# Reshaping a nanobody against an MmcQ/YjbR family protein

The target was the MmcQ/YjbR family DNA-binding protein from Stomatobaculum longum.

Target sequence: MTRQELFVLAQQKYGTAPEYPWQDDNAVLRRKDNEKWYAVVLKVAASKLGLTETGEIELLNVKCDPVLLASLRTQAGYFPAYHMNKEKWLSVCLGAPALDAAIADLLALSYELTGPKKRG

Starting nanobody, numbered sequentially along its chain: QVQLVESGGGLVQPGRSLRLSCAASGYSIRIIDMAWYRQAPGKQRELVASIDPRGGTNYADSVKGRFTISRDNGKNTVYLQMNSLKPEDTAVYYCNVADTEYWGQGTQVTVSS

Predicted starting complex, target first:
């Protein structure tokens, strides 16, 4: 899934467009109702992720529950969150079609987890 | 590079006021929650106040009615107005971009007679 495909999916499902608070290509998707961030797309040098390849990799940061986060962050294509709170967020590589279904599911989970709190 | 620089700390007597500032650079604060945390010696860092992009605020019970968080998006700066200071408020105060690893270096607030 590419960054462009991700933004199309987010627009279709949630009606949101990317915003750019770093004044570069790094992007944020936030909910319209409460303005909470549910996705962050970052370009990261591969070397900063401990990889031997050169150049930049695009990462999607999503909010994730603790059990799933702990299970995934050691698997291929997943990393401890880059720049986001590593106890609540997970990084997943963009650009690999094999991860498309997982990315769609993780995006939906992050959107759900960032929803408005229930008022008692 | 994202930098958060706190200022405005100092030594004050109980009952006095201080205003802390957190100036952000390399990052627009307009679309994210901003927060103040504090850490007293020998204690864990605790949330003091937060402010969302719409100006909605949340406070720790220990500071409600005495502290006010505010933001000035035009100056890319967040403030903490601290009134009626108590010795229990003594701590290093840190600014944070919520849910991120972006932290300031902290500013010391000491309240003693």
């Amino acid at each position: 899934m590419t960054r462009q495909e991700l933004f199309v999916l987010a627009q279709q499902k949630y009606g949101t467009a990317p915003e750019y608070p770093w004044q570069d290509d790094n992007a944020v998707l936030r909910r319209k109702d409460n303005e909470k961030w549910y996705a962050v797309v970052l370009k990261v040098a591969a070397s900063k992720l401990g990889l031997t390849e050169t150049g930049e990799i695009e990462l999607l940061n999503v909010k994730c529950d603790p059990v799933l986060l702990a299970s995934l962050r050691t698997q291929a294509g997943y990393f401890p969150a880059y720049h986001m709170n590593k106890e609540k967020w997970l990084s997943v590589c963009l650009g690999a079609p094999a991860l498309d279904a997982a990315i769609a599911d993780l995006l939906a989970l992050s959107y759900e987890l960032t929803g408005p709190k229930k008022r008692g | 590079q994202v930098q958060l620089v706190e200022s405005g700390g100092g030594l004050v007597q109980p009952g006095r006021s201080l205003r802390l500032s957190c100036a952000a650079s390399g990052y627009s604060i307009r679309i994210i929650d901003m927060a103040w945390y504090r850490q007293a010696p020998g204690k864990q860092r605790e949330l003091v106040a937060s402010i969302d992009p719409r100006g909605g605020t949340n406070y720790a019970d220990s500071v409600k009615g005495r502290f006010t968080i505010s933001r000035d998006n035009g100056k890319n700066t967040v403030y903490l107005q601290m009134n009626s200071l108590k010795p229990e408020d003594t701590a290093v105060y840190y600014c944070n971009v919520a849910d991120t690893e972006y932290w300031g270096q902290g500013t010391q607030v000491t309240v003693s007679s």

Every structure and binding effect described here was predicted by computation rather than measured.

## Round 1: I31L and E101D

Together, I31L and E101D were predicted to impair binding. In the starting nanobody, Ile31 in CDR1 lay against target Glu19, Pro21, Arg30 and Trp37, while Glu101 in CDR3 formed a salt bridge with target Lys86. Altered branching and a shorter acid may have disturbed these contacts, but the variant could not be placed reliably. The starting design remained the running best.

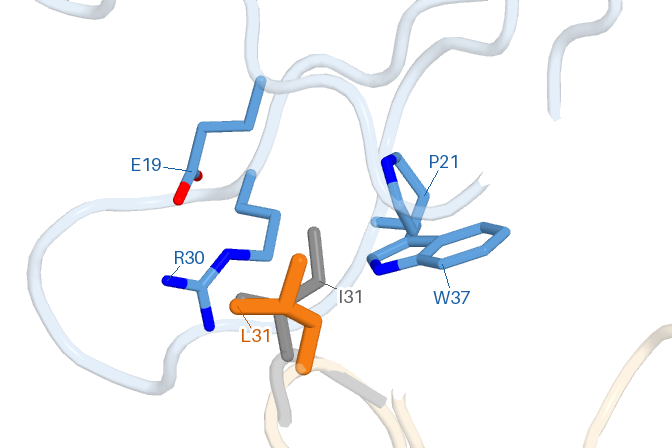
I31L beside target Glu19, Pro21, Arg30 and Trp37, with the old side chain gray, the new one orange and target residues blue. In every panel, a dashed line is a polar contact in that particular model; the text counts only contacts that most of the models share.

## Round 2: D33Q and Y102V

The swaps D33Q and Y102V were predicted to destabilize the complex greatly and were dropped. Binder Asp33 had paired with target Lys36, and binder Tyr102 had contacted target His83 and hydrogen-bonded to Trp22. No dependable geometry emerged, although losing either the charge or the aromatic ring could explain the result.

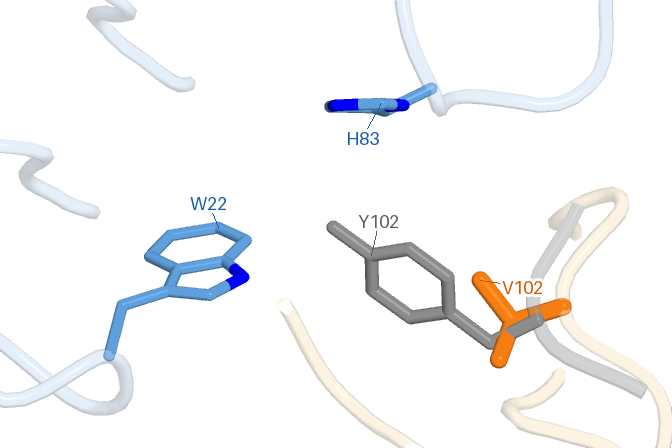
Y102V overlaid on the earlier pose, near target Trp22 and His83.

## Round 3: G26V and D33Q

Combining G26V with D33Q severely impaired predicted binding, leaving the running best unchanged. Binder Gly26 had only grazed target Trp22, and the variant's placement was uncertain. A second setback involving D33Q suggested that the salt bridge to target Lys36 mattered, though valine might also have strained the loop.

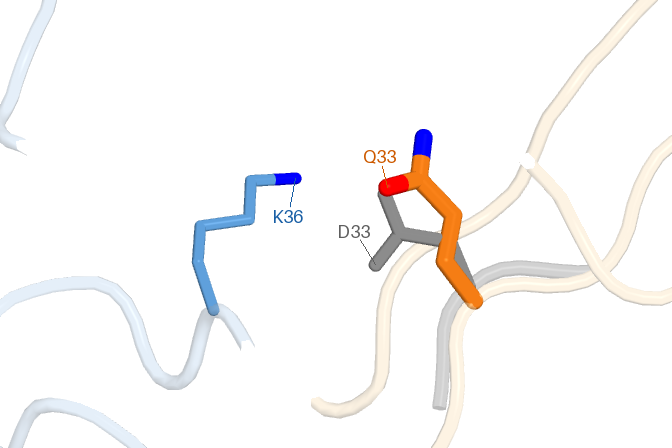
D33Q superimposed on the earlier pose, beside target Lys36.

## Round 4: I32M and P53T

The pair I32M and P53T was predicted to stabilize the complex greatly. Where binder Ile32 had contacted target Trp37, the longer, flexible methionine also reached Pro21 and Trp22. In CDR2, Pro53 had scarcely met target Arg30 and Glu35, whereas threonine hydrogen-bonded to Glu35.

Elsewhere, binder Tyr102 moved its hydrogen bond from target Trp22 to His83, binder Tyr27 left target Pro21, and binder Asp99 lost its salt bridge to target Lys88. Either swap could have driven the gain, and both entered the running best.

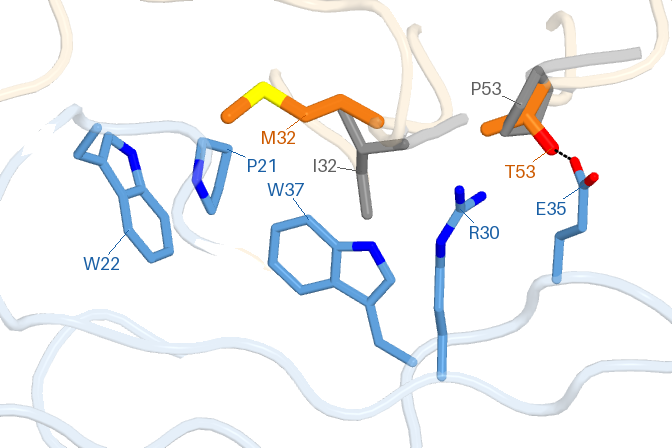
I32M and P53T among target Pro21, Trp22, Arg30, Glu35 and Trp37.

## Round 5: I31L and D99E

Predicted binding was impaired by I31L with D99E, and neither was kept. Binder Leu31 retained the backbone hydrogen bond to target Trp37 but lost isoleucine's packing against Val28, Arg30 and Trp37. The longer binder Glu99 gained a salt bridge to target Lys63 and a hydrogen bond to Trp89, apparently too little to compensate.

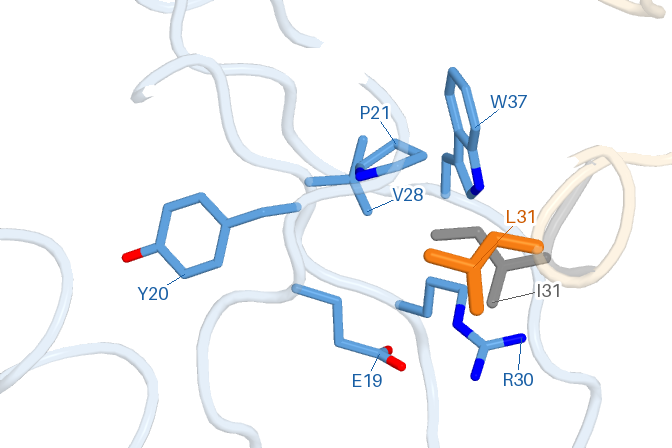
I31L with target Glu19, Pro21, Val28, Arg30 and Trp37.

## Round 6: M32S and Y102F

Introducing M32S and Y102F was predicted to improve binding. The small binder Ser32 only brushed target Trp37, while binder Tyr27 settled against target Pro21 and Trp37, perhaps using space that methionine had vacated. Binder Phe102, lacking a hydroxyl, lost the hydrogen bond to target His83 but rested against both His83 and Trp22, a setting suited to an aromatic ring. Both swaps were carried forward.

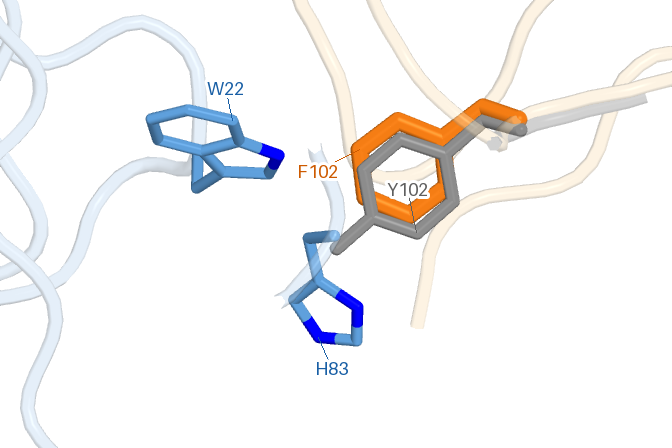
Y102F beside target Trp22 and His83.

## Round 7: I31Y

On its own, I31Y was predicted to stabilize the complex, and it joined the running best. Binder Tyr31 kept the contacts with target Glu19 and Pro21 and the backbone hydrogen bond to Trp37, adding another to target Arg30. Binder Ser32 also closed up against target Trp37.

However, position 31 gave up packing against target Val28, Arg30 and Trp37, binder Arg30 lost a salt bridge to target Glu19, and binder Asp99 left target Trp89. A better-seated loop backbone may have outweighed these losses.

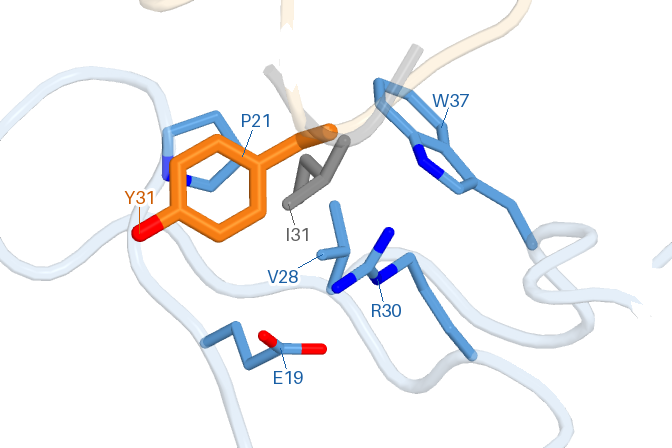
I31Y among target Glu19, Pro21, Val28, Arg30 and Trp37.

## Round 8: S28G and S32L

With S28G and S32L, the complex was predicted to be strongly destabilized, so both were discarded. Binder Ser28 had shared a backbone hydrogen bond with target Pro21, and binder Ser32 had touched target Trp37. Glycine may have loosened CDR1, but without a trustworthy arrangement the cause stayed unresolved.

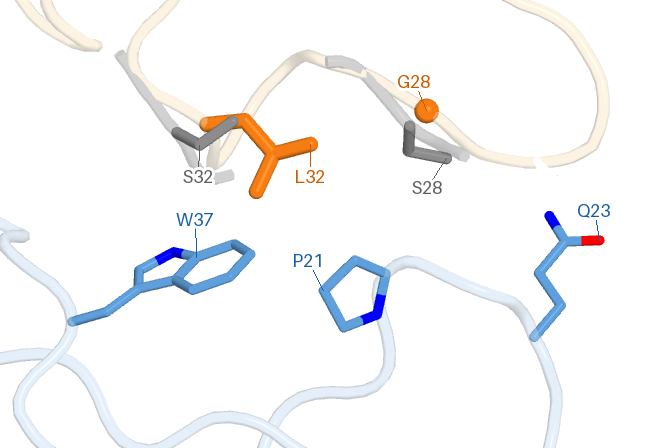
S28G and S32L overlaid on the earlier pose, near target Pro21, Gln23 and Trp37.

## Round 9: Y31E and T53I

Y31E and T53I were predicted to impair binding sharply and were not retained. Binder Glu31 formed a salt bridge with target Arg30 but sat close to target Glu19, whose like charge probably repelled it. Binder Ile53 still touched target Glu35 but lacked threonine's hydroxyl and lost the hydrogen bond.

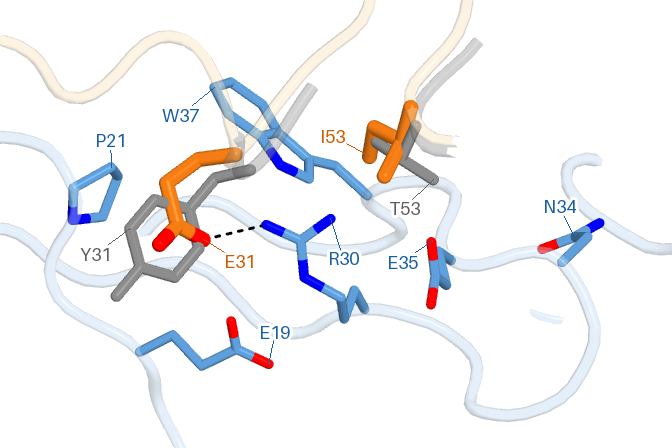
Y31E and T53I with target Glu19, Pro21, Arg30, Glu35 and Trp37.

## Round 10: D33R and T53S

For D33R with T53S, the prediction was a large destabilization, and the running best stood. Binder Ser53 preserved the hydrogen bond to target Glu35 but lost threonine's packing there. Binder Arg33 replaced the salt bridge to target Lys36 with a glancing contact between positive residues, plausibly the greater cost.

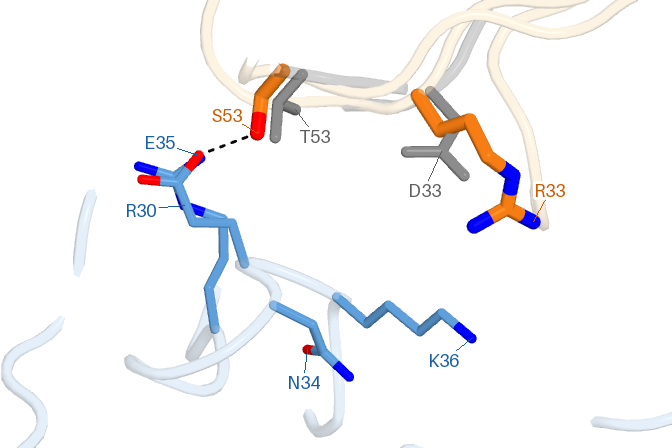
D33R and T53S near target Arg30, Asn34, Glu35 and Lys36.

## Round 11: Y31L and S32I

Y31L plus S32I greatly impaired predicted binding, and the pair was set aside. Binder Leu31 lost the backbone hydrogen bond to target Arg30, although binder Ile32 still met target Trp37. Binder Thr53, Thr100 and Phe102 lost packing against target Glu35, Trp37 and Trp22, respectively, suggesting that changes in CDR1 had unsettled the other loops.

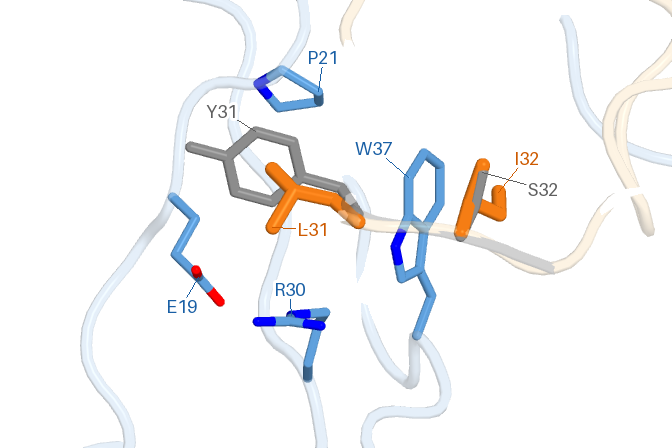
Y31L and S32I beside target Glu19, Pro21, Arg30 and Trp37.

## Round 12: Y31H

The single swap Y31H was predicted to destabilize the complex, so tyrosine stayed. Binder His31 still lay against target Glu19 and Pro21 and even hydrogen-bonded to Glu19, but its backbone bond to target Arg30 disappeared. The smaller ring may have positioned the loop less well.

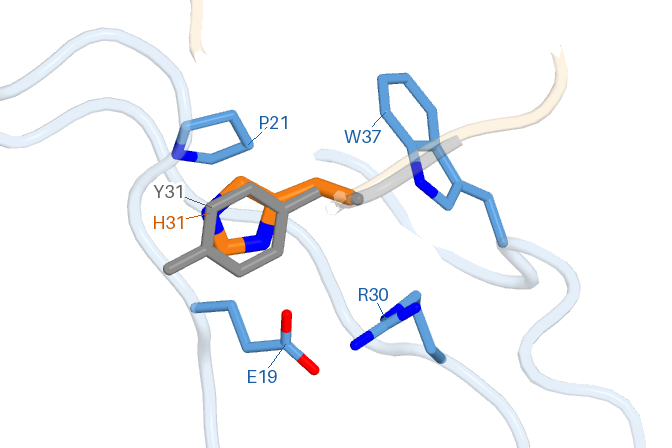
Y31H with target Glu19, Pro21, Arg30 and Trp37.

## Round 13: Y27K and S32G

Y27K and S32G were predicted to impair binding severely and were rejected. Binder Tyr27 had spanned target Pro21, Trp22 and Trp37, a hydrophobic surface probably ill suited to lysine, which merely skimmed Pro21 and Gln23. Binder Gly32 kept little contact with target Trp37, and binder Thr100 lost its packing there too.

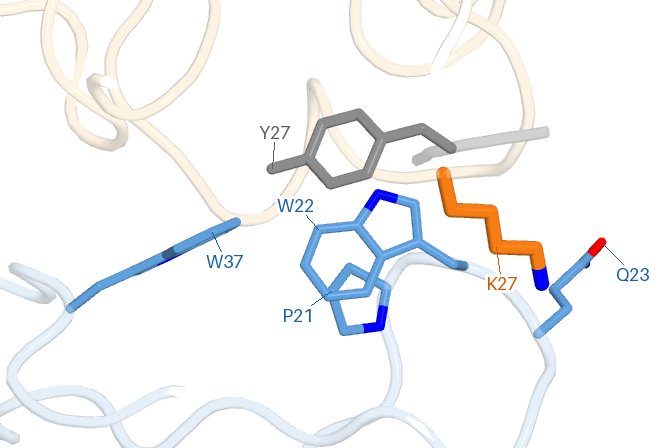
Y27K near target Pro21, Trp22, Gln23 and Trp37.

## Round 14: Y31F and D99T

Pairing Y31F with D99T was predicted to destabilize the complex substantially, and neither was adopted. Binder Phe31 reproduced tyrosine's contacts, whereas binder Thr99 lost the backbone hydrogen bond to target Asn85. Binder Ser32, Thr53 and Thr100 also lost packing. This pointed toward position 99, although a role for tyrosine's hydroxyl could not be excluded.

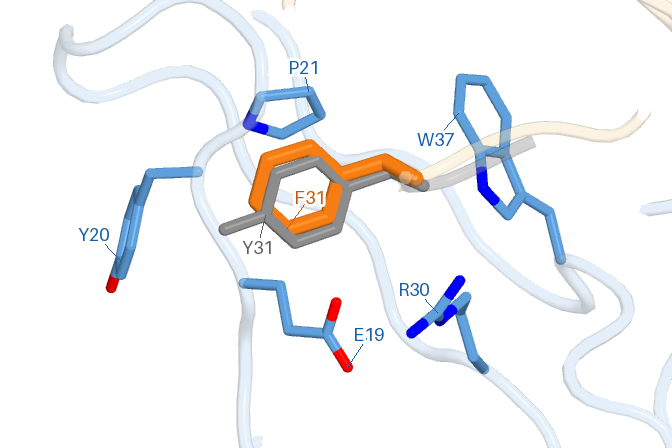
Y31F among target Glu19, Tyr20, Pro21, Arg30 and Trp37.

## Round 15: Y27Q and T100S

After Y27Q and T100S, predicted binding was heavily impaired, so the running best held. Binder Gln27 touched and hydrogen-bonded to target Trp22 but no longer covered Pro21 or Trp37. Binder Ser100, without threonine's methyl group, lost its packing against target Trp37 and Met84. Both swaps removed nonpolar surface that this site appeared to favor.

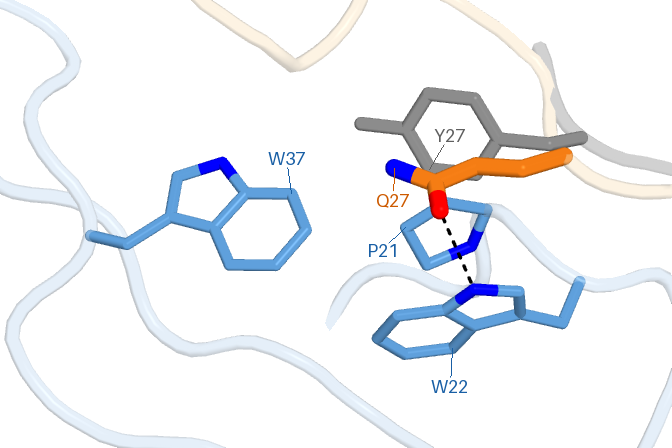
Y27Q beside target Pro21, Trp22 and Trp37.

## Round 16: Y31R and R54Y

Y31R with R54Y was predicted to destabilize the complex greatly and went no further. Binder Arg54 had formed a salt bridge with target Glu35 and hydrogen bonds to the backbone of target Lys32 and Asp33, a network that neutral tyrosine was unlikely to reproduce. Binder Arg31 might also have been repelled by target Arg30, but the variant's position was too uncertain to tell.

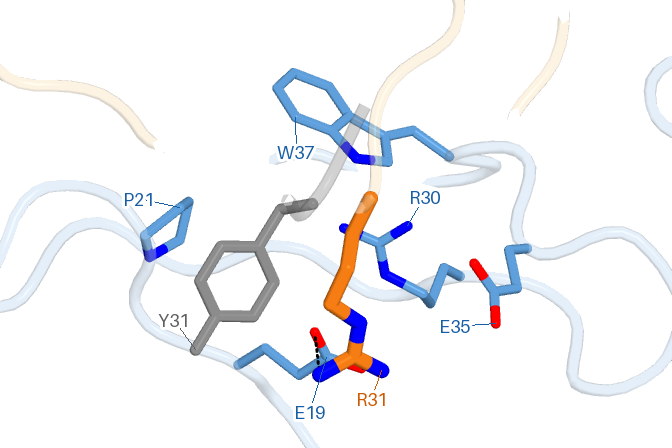
Y31R overlaid on the earlier pose, near target Glu19, Pro21, Arg30, Glu35 and Trp37.

## Round 17: Y31A and D52T

The swaps Y31A and D52T were predicted to impair binding and were left out. Binder Ala31 retained the contact with target Pro21 and the backbone bond to Trp37, but lost Glu19 and the bond to target Arg30. Binder position 52 hardly met target Lys36 before or after, making removal of the ring the likelier cause.

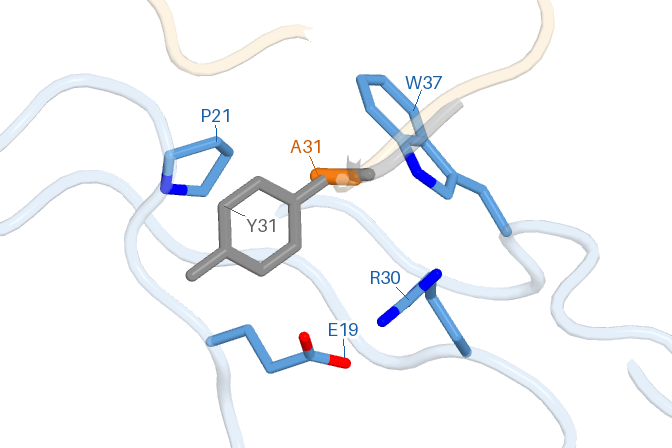
Y31A with target Glu19, Pro21, Arg30 and Trp37.

## Round 18: S28F

S28F alone was predicted to destabilize the complex strongly, so serine remained. Binder Phe28 preserved the backbone hydrogen bond to target Pro21 and added contact with Gln23, while binder Asp99 regained target Trp89. These contacts did not explain the setback.

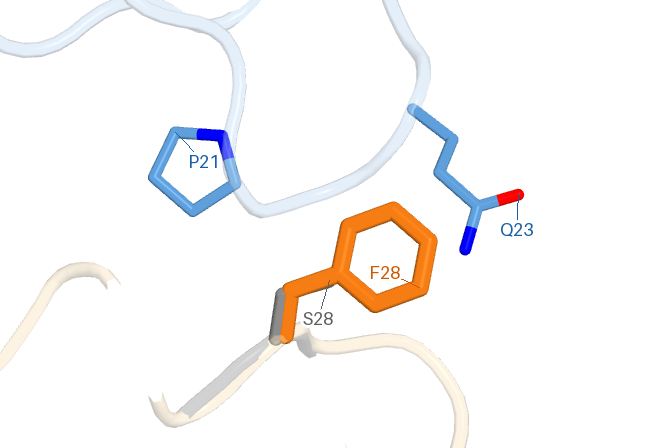
S28F beside target Pro21 and Gln23.

## Round 19: Y31S and S32Y

Y31S and S32Y together brought a large predicted impairment of binding, and neither was kept. Moving the ring one position along CDR1 may have uncovered target Glu19 and Pro21 while crowding Trp37, though no reliable model of the complex was available to show this.

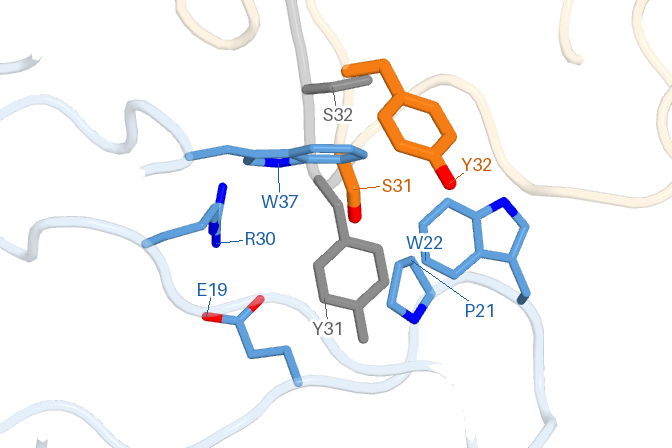
Y31S and S32Y superimposed on the earlier pose, near target Glu19, Pro21, Trp22, Arg30 and Trp37.

## What this target wants from a binder

The overall best was the design from round 7, which differed from the start by I31Y, I32S, P53T and Y102F. It was predicted to improve binding greatly over the starting nanobody, and its interface was modelled with confidence.

Final sequence: QVQLVESGGGLVQPGRSLRLSCAASGYSIRYSDMAWYRQAPGKQRELVASIDTRGGTNYADSVKGRFTISRDNGKNTVYLQMNSLKPEDTAVYYCNVADTEFWGQGTQVTVSS

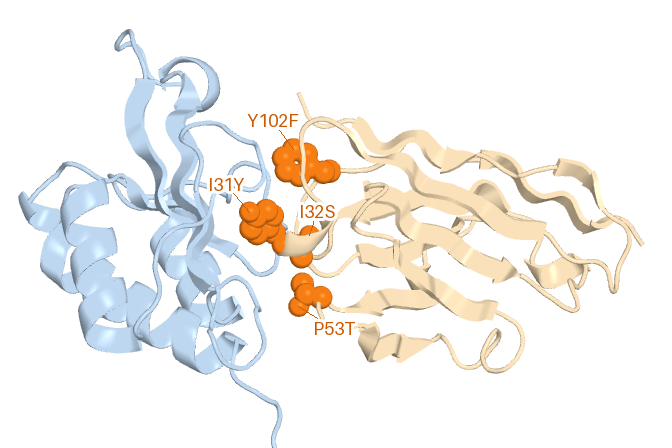
The whole final complex, with the target pale blue, the binder pale orange and side chains that differ from the start as orange spheres.

In the binder's CDR1, the predictions favored tyrosine at 27 over target Pro21, Trp22 and Trp37, tyrosine at 31 against target Glu19 and Pro21, serines at 28 and 32, and aspartate at 33 opposite target Lys36. In CDR2, they favored hydroxyl-bearing Thr53 and positive Arg54 around target Glu35.

In CDR3, the preferred design used Asp99 and Glu101 for backbone bonds to target Asn85 and His83, with the glutamate also pairing with target Lys86. Binder Thr100 supplied nonpolar contact with target Trp37 and Met84, and binder Phe102 set an aromatic ring against target Trp22 and His83.

The predictions argued against removing the binder's charges at 33 and 54, stripping the rings from 27, 31 or 102, and placing phenylalanine at 28. Only positions 28 and 31 were changed in isolation, so the other preferences were inferred from paired swaps and their contacts.